# Nanobody swaps against CD209 antigen-like protein E

The target is CD209 antigen-like protein E from Ovalentaria, possibly a single domain.

Target: CDFFLFLELLCPTHWRYFKTKCYFVSTVKKNWTESRRACISEGADLVIINNHEEQSFVHGMLHKDQNAWIGLTDSLTEGVWMWVDKTPVTKSYWLPGQPNNYRGQDCGEMVQTDSGGKWNDDGCFSQQLWICEK

Starting nanobody, numbered sequentially: QVQLQESGGGLVQPGGSLRLSCSASGSISSFHALGWYRQALGKQRELVANITSKGKIFYIDSVKGRFTISRDNAKNMVYLQMNSLKPEDTAVYFCNAIMEGPEEPGLDEVYWGQGTQVTVSS

This is the structural model for those sequences.
């Protein structure tokens, strides 16, 4: 058997490597703003998801009963969902019927479904786990 | 603190062109993102085009290939070149800037201009 040695990028303890980035899932809950601040304090930010591979990896970091904040909000410009890097959403994974955008400013979270991970909009002051990337 | 002022709106025939300008009182090179939004009568404000400090550009599908966002950091200007205008492009157009708030990381602040009317009449 031939084995290929994979050069692994060093991630901090409790962070997981995926495609040149490090990811962290919190063990405590905070609102969206404080969750973002926690990521920034580690030199990271809330996770951005641009493609299916990232969606699958990030969803796979969560247990079946866990939801978590991702780096998505419409609180800066009502009705316009943006990532924390200020790019609008292009590829999306919303639950059917979401986002509904009818009550003001909401934040995006990864939730569990029978068919895998999806995004849900929730009030930004709700307490959730969060996911950082750096 | 930061003030934004749009200009260049007006009345134009279908197929025509307009160039919107937005002047800023602070340096636009310090913003995270600059953008153009529009609001037609009776509708919600929608994003039209966005450019980030790292140079990523986004357009909504209905304007791709017709509109171009650009900026001139030396002049503190952001532009929207609008070509091949259609009646459905009629709206008030707003300039927008997003920057990190002065007190804490992760607290973004949003600044808006007053808007400029674009009317495409058939």
């Amino acid at each position: 058997c031939d084995f290929f040695l994979f050069l692994e990028l060093l991630c901090p303890t409790h962070w997981r490597y995926f495609k040149t980035k490090c990811y962290f899932v919190s063990t405590v809950k905070k609102n969206w703003t404080e969750s973002r601040r926690a990521c920034i304090s580690e030199g990271a930010d809330l996770v951005i998801i641009n493609n299916h591979e990232e969606q699958s990896f990030v969803h796979g970091m969560l247990h079946k009963d866990q939801n978590a904040w991702i780096g998505l909000t419409d609180s800066l410009t009502e009705g316009v969902w943006m990532w924390v890097d200020k790019t609008p959403v292009t590829k999306s994974y919303w639950l059917p019927g979401q986002p509904n955008n009818y009550r003001g400013q909401d934040c995006g979270e990864m939730v569990q479904t029978d068919s895998g991970g999806k995004w849900n909009d929730d009030g930004c002051f709700s307490q959730q786990l969060w996911i950082c990337e750096k | 603190q930061v003030q934004l002022q749009e200009s260049g709106g007006g009345l134009v025939q279908p197929g025509g062109s307009l160039r919107l300008s937005c002047s800023a009182s602070g340096s636009i090179s310090s913003f995270h993102a600059l953008g153009w939004y529009r609001q037609a009568l009776g509708k919600q404000r929608e994003l039209v085009a966005n450019i980030t400090s790292k140079g990523k550009i986004f357009y909504i599908d209905s304007v791709k290939g017709r509109f171009t966002i650009s900026r001139d950091n030396a002049k503190n200007m952001v532009y929207l070149q609008m070509n091949s205008l259609k009646p459905e492009d009629t709206a008030v157009y707003f300039c927008n800037a997003i920057m990190e708030g002065p007190e804490e990381p992760g607290l973004d602040e949003v600044y808006w201009g007053q808007g400029t009317q674009v009317t495409v009449s058939s």

Every structure and outcome here comes from prediction rather than experiment.

## N50D, F58L, L107D, D108Y

Q: Binder Asn50 hydrogen-bonds to target Lys86's backbone, Phe58 touches target Pro88 and Thr90, Leu107 grazes target Thr33, and Asp108 salt-bridges target Arg36 and Lys86. What if all four change?

A: The swaps are predicted to be severely damaging. No reliable pose emerges, perhaps partly because tyrosine cannot replace aspartate's charge.

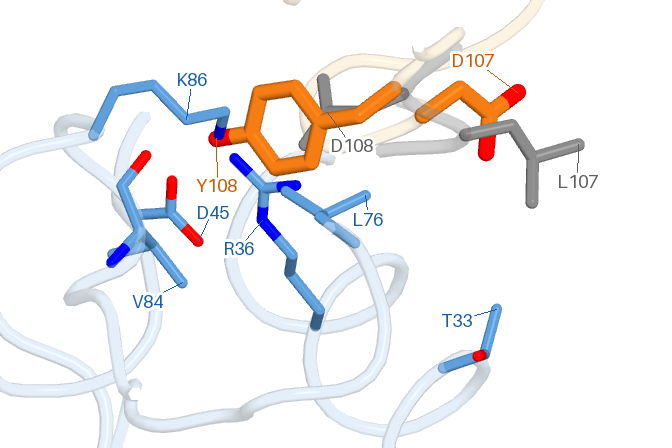
D108Y and L107D overlaid on the earlier pose near Thr33, Arg36 and Lys86, with old side chains gray, new ones orange and target residues blue. Only one of the repeated predictions is pictured each time, with dashes for its possible hydrogen bonds; only those that persist from model to model count as bonds in the text.

## N50Q, I98E

Q: Binder Asn50 and Ile98 both meet target Lys86, and Ile98 also touches target Leu76. Do a longer amide and an acid suit them?

A: The candidate greatly underperforms in silico. Its placement is uncertain; lost hydrophobic packing or a displaced hydrogen bond could be responsible.

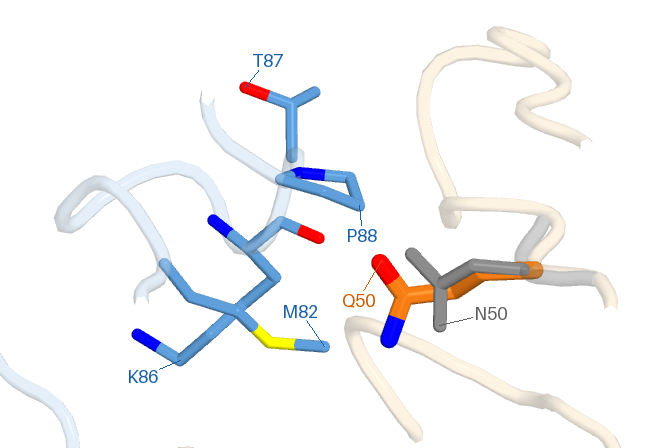
N50Q on the earlier pose, near target Lys86 and Pro88.

## A33D, I98D

Q: Binder Ala33 and Ile98 rest against target Lys86. Would that lysine welcome aspartates?

A: By the model, binding is far less likely. No pose is convincing. These positions may need to cover lysine's hydrocarbon stem, where burying charge is costly.

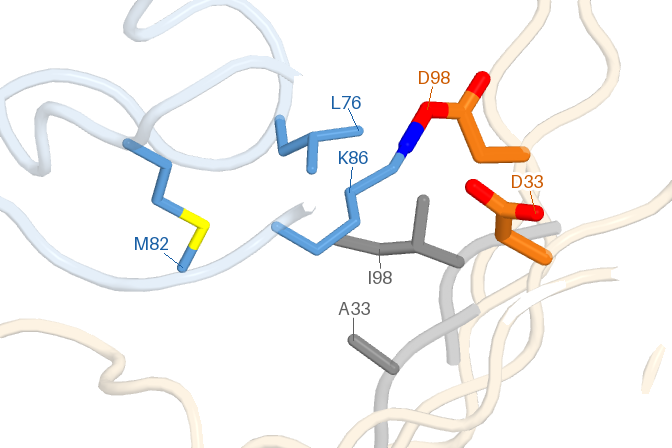
I98D and A33D beside target Leu76, Met82 and Lys86.

## F58D, D108Y

Q: Binder Phe58 covers target Pro88, while Asp108 pairs with target Arg36 and Lys86. Can ring and acid trade places?

A: This is predicted to destabilize the complex greatly. The geometry is unresolved, but both packing and charge pairing probably suffer.

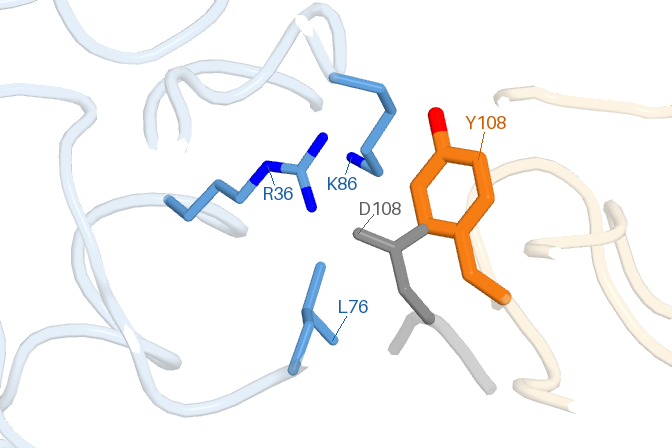
D108Y on the earlier pose, near target Arg36, Leu76 and Lys86.

## F58Q, I98T, G106Y

Q: Binder Phe58 touches target Pro88, Ile98 touches target Leu76, and Gly106 skims target Arg36 and Ile40. How do two polar side chains and a ring fare?

A: They are predicted to be very harmful. With no dependable pose, weaker hydrophobic contact and loop crowding are only guesses.

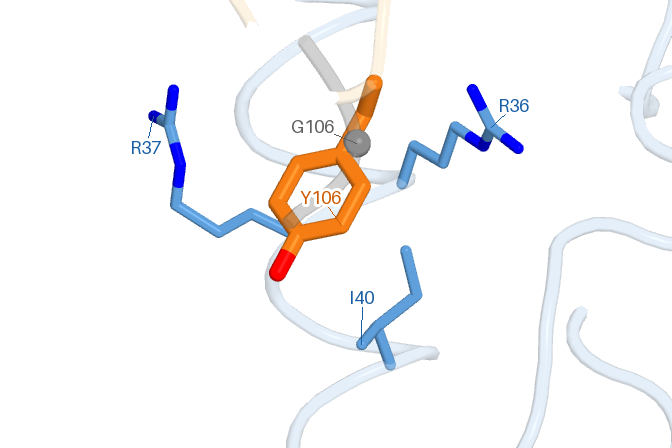
G106Y beside target Arg36, Arg37 and Ile40.

## F58I, G106L, D108G

Q: What about aliphatic replacements for binder Phe58, on target Pro88, and Gly106, near target Arg36, with glycine for the salt-bridging Asp108?

A: This candidate underperforms badly in silico and finds no clear placement. Removing the acid is one plausible cause.

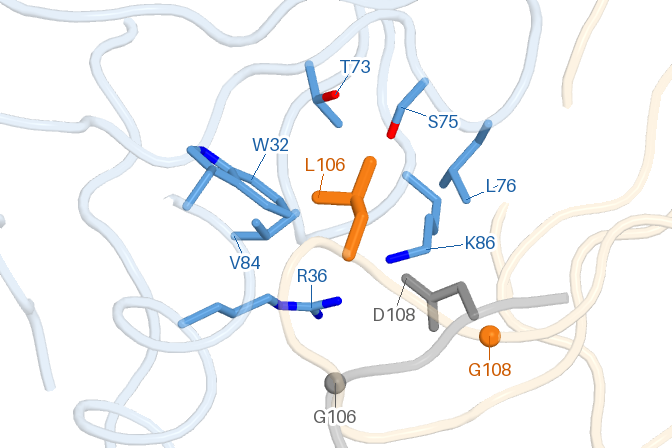
G106L and D108G on the earlier pose, near target Arg36, Leu76 and Lys86.

## F58W, D108E

Q: Suppose binder Phe58, on target Pro88 and Thr90, gains a larger ring, and Asp108, bridging target Arg36 and Lys86, lengthens?

A: The pair is predicted to be advantageous and becomes the reference, the design carried forward. Binder Trp58 touches target Pro88 but not Thr90, and Glu108 keeps the salt bridges. Either swap may improve the fit while preserving the chemistry.

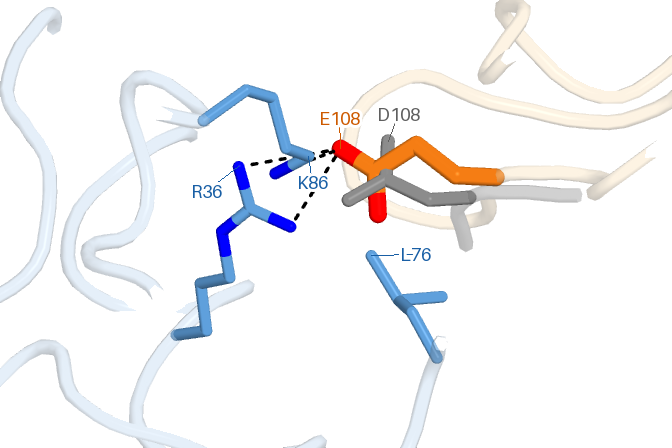
D108E beside target Arg36, Leu76 and Lys86.

## K56N, E108R, V110Y

Q: Binder Lys56 pairs with target Asp85, Glu108 with target Arg36 and Lys86, and Val110 touches target Leu76. What follows neutralizing, reversing and enlarging them, respectively?

A: The model makes binding much less likely, with no settled pose. Binder Arg108 would plausibly repel the target's nearby positive charges.

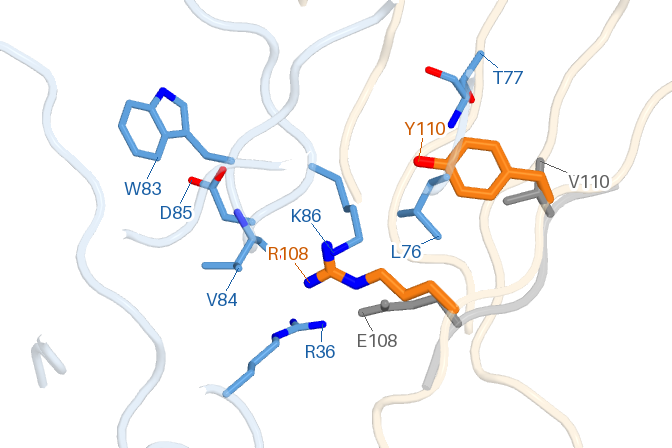
E108R and V110Y on the earlier pose, near target Arg36, Leu76 and Lys86.

## A33Y, N96L, E108D, V110A

Q: Binder Ala33 and Glu108 contact target Lys86, Asn96 brushes target Thr77, and Val110 meets target Leu76. How does reshaping them go?

A: It is predicted to be highly damaging, leaving contacts uncertain. The starting design accommodates Asp108, so suspicion falls more on the other swaps, such as bulky Tyr33.

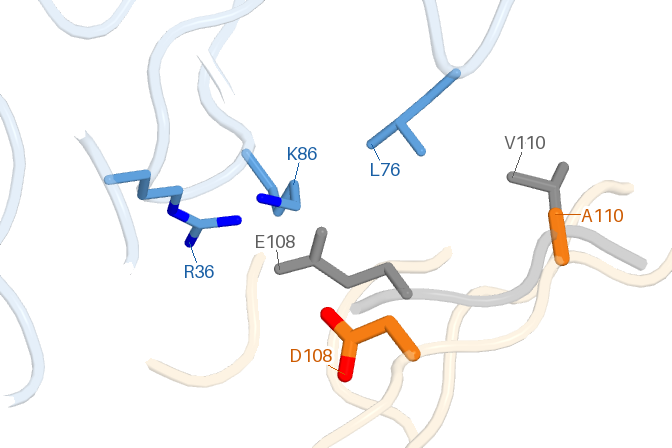
E108D and V110A on the earlier pose, near target Arg36, Leu76 and Lys86.

## W58A, L107Y

Q: Binder Trp58 lies on target Pro88, and Leu107 grazes target Thr33 and Arg37. What if one shrinks and the other grows?

A: The candidate underperforms in silico. Ala58 still reaches target Pro88, Tyr107 skims target Arg37, and binder Leu47 gains target Met82. However, binder Tyr37 loses its hydrogen bond to target Thr77, and Glu108 its packing against target Lys86, suggesting a shifted fit.

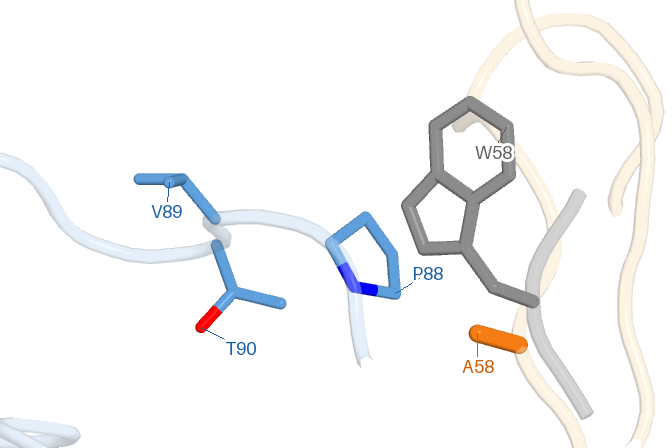
W58A beside target Pro88, Val89 and Thr90.

## H32V, E100R, P102E, G106A

Q: Binder His32 now just brushes target Lys86, Gly106's backbone hydrogen-bonds to target Arg36, and Glu100 and Pro102 lack lasting contacts. What do these swaps bring?

A: They are predicted to stabilize the complex and join the reference. Val32 packs against target Lys86, while Ala106 keeps the backbone bond and nestles against target Arg36 and Arg37. Binder Leu107 settles onto target Thr33; Arg100 and Glu102 remain unengaged. Added packing may outweigh the loss of binder Tyr37's hydrogen bond.

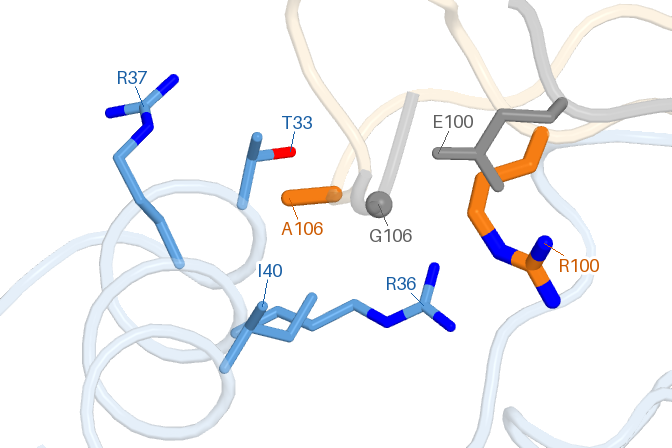
G106A and E100R with target Thr33, Arg36, Arg37 and Ile40.

## A33Q, N50E, T52D, E104Q

Q: Binder Ala33, Asn50 and Thr52 surround target Lys86, and Glu104 salt-bridges target Arg37. What about acids and amides here?

A: The combination is predicted to be extremely harmful. No trustworthy pose remains; crowding around the lysine and a lost salt bridge may both contribute.

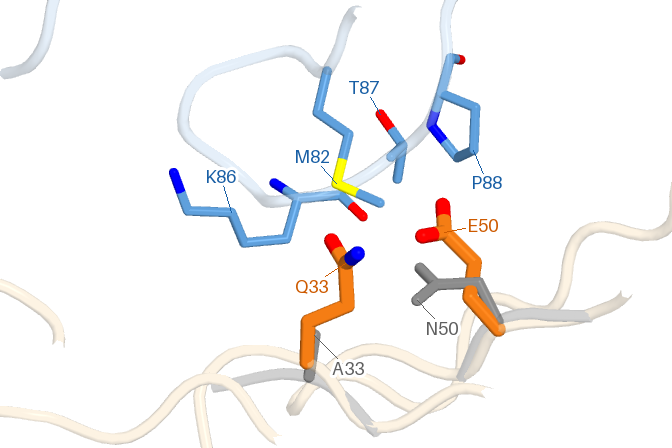
N50E and A33Q on the earlier pose, near target Met82 and Lys86.

## V32Y, W58L, I98D, A106K

Q: Binder Val32 and Ile98 touch target Lys86, Trp58 touches target Pro88, and Ala106 meets target Arg36 and Arg37. Are they replaceable?

A: This candidate is far less likely to bind, by the model. Its pose is indeterminate, though a buried aspartate and a lysine beside arginines both look unfavorable.

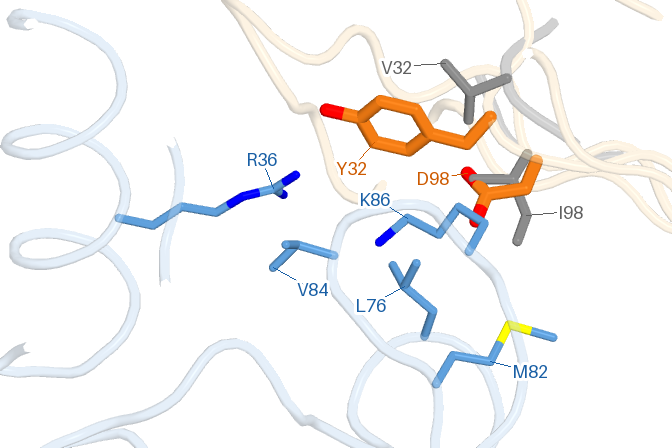
V32Y and I98D on the earlier pose, near target Leu76 and Lys86.

## M99R, G101L, V110P

Q: Binder Met99 and Gly101 have no consistent target partner, while Val110 rests on target Leu76. What happens when these loop residues change?

A: The candidate outperforms in silico and becomes the reference. Pro110 keeps the leucine contact, Arg99 and Leu101 find no steady partner, and binder Tyr37 regains its hydrogen bond to target Thr77. Proline may stiffen the loop, but its contribution is not isolated.

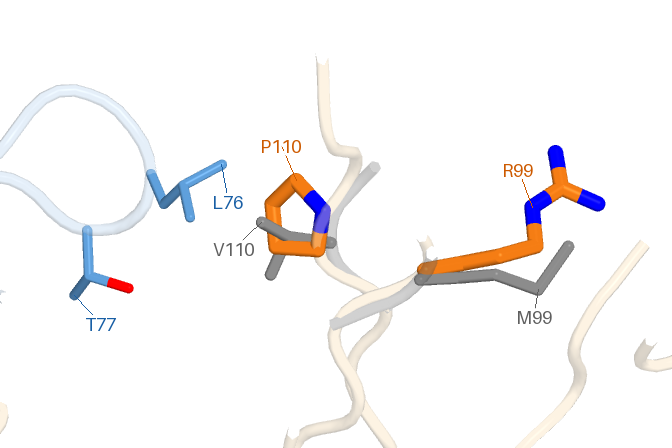
V110P and M99R with target Leu76 and Thr77.

## A33S, R100V, L107I

Q: Binder Ala33 touches target Lys86, Arg100 sits near the likewise positive target Arg36, and Leu107 meets target Thr33. How do a hydroxyl, a neutral residue and an isomer compare?

A: They are predicted to be harmful. Ser33 keeps its contact, Val100 removes the like-charge pairing, and binder Leu47 gains target Met82, but Ile107 only grazes target Thr33 and Arg37. Looser packing or serine's polarity might explain the decline.

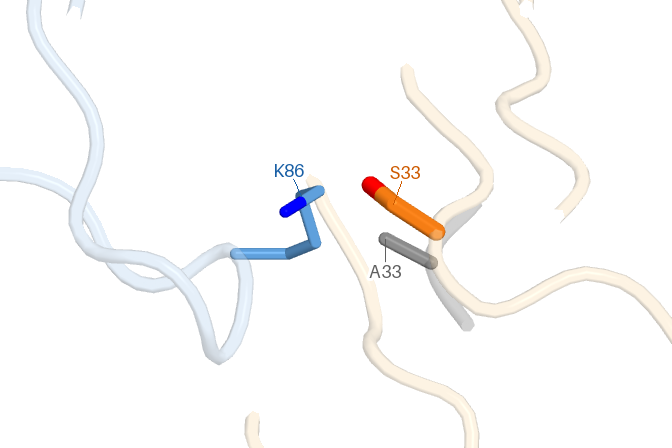
A33S beside target Lys86.

## What this target wants

The best design carries H32V, F58W, M99R, E100R, G101L, P102E, G106A, D108E and V110P. It far outperforms the start in silico, with a confidently predicted interface.

Final sequence: QVQLQESGGGLVQPGGSLRLSCSASGSISSFVALGWYRQALGKQRELVANITSKGKIWYIDSVKGRFTISRDNAKNMVYLQMNSLKPEDTAVYFCNAIRRLEEEPALEEPYWGQGTQVTVSS

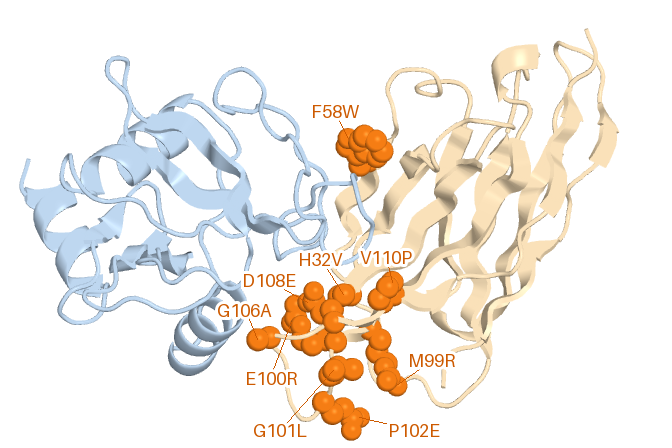
The final complex, with target pale blue, binder pale orange and changed side chains as orange spheres.

The predictions favor surrounding target Lys86 with compact binder residues at 32, 33 and 52, hydrophobic Ile98, and Asn50 for the backbone hydrogen bond. They favor an acid at 108 for target Arg36 and Lys86, Glu104 for target Arg37, and Lys56 for target Asp85.

Around this core, they favor an aromatic at 58 over target Pro88, small Ala106 and Leu107 against the target's helix, Pro110 on target Leu76, and framework Tyr37 and Trp112 on target Thr77.

They disfavor candidates that lose the acid at 108 or the ring at 58, make 98 polar, enlarge 33 or replace Asn50. Because the swaps always come in groups, each single-position preference remains an inference.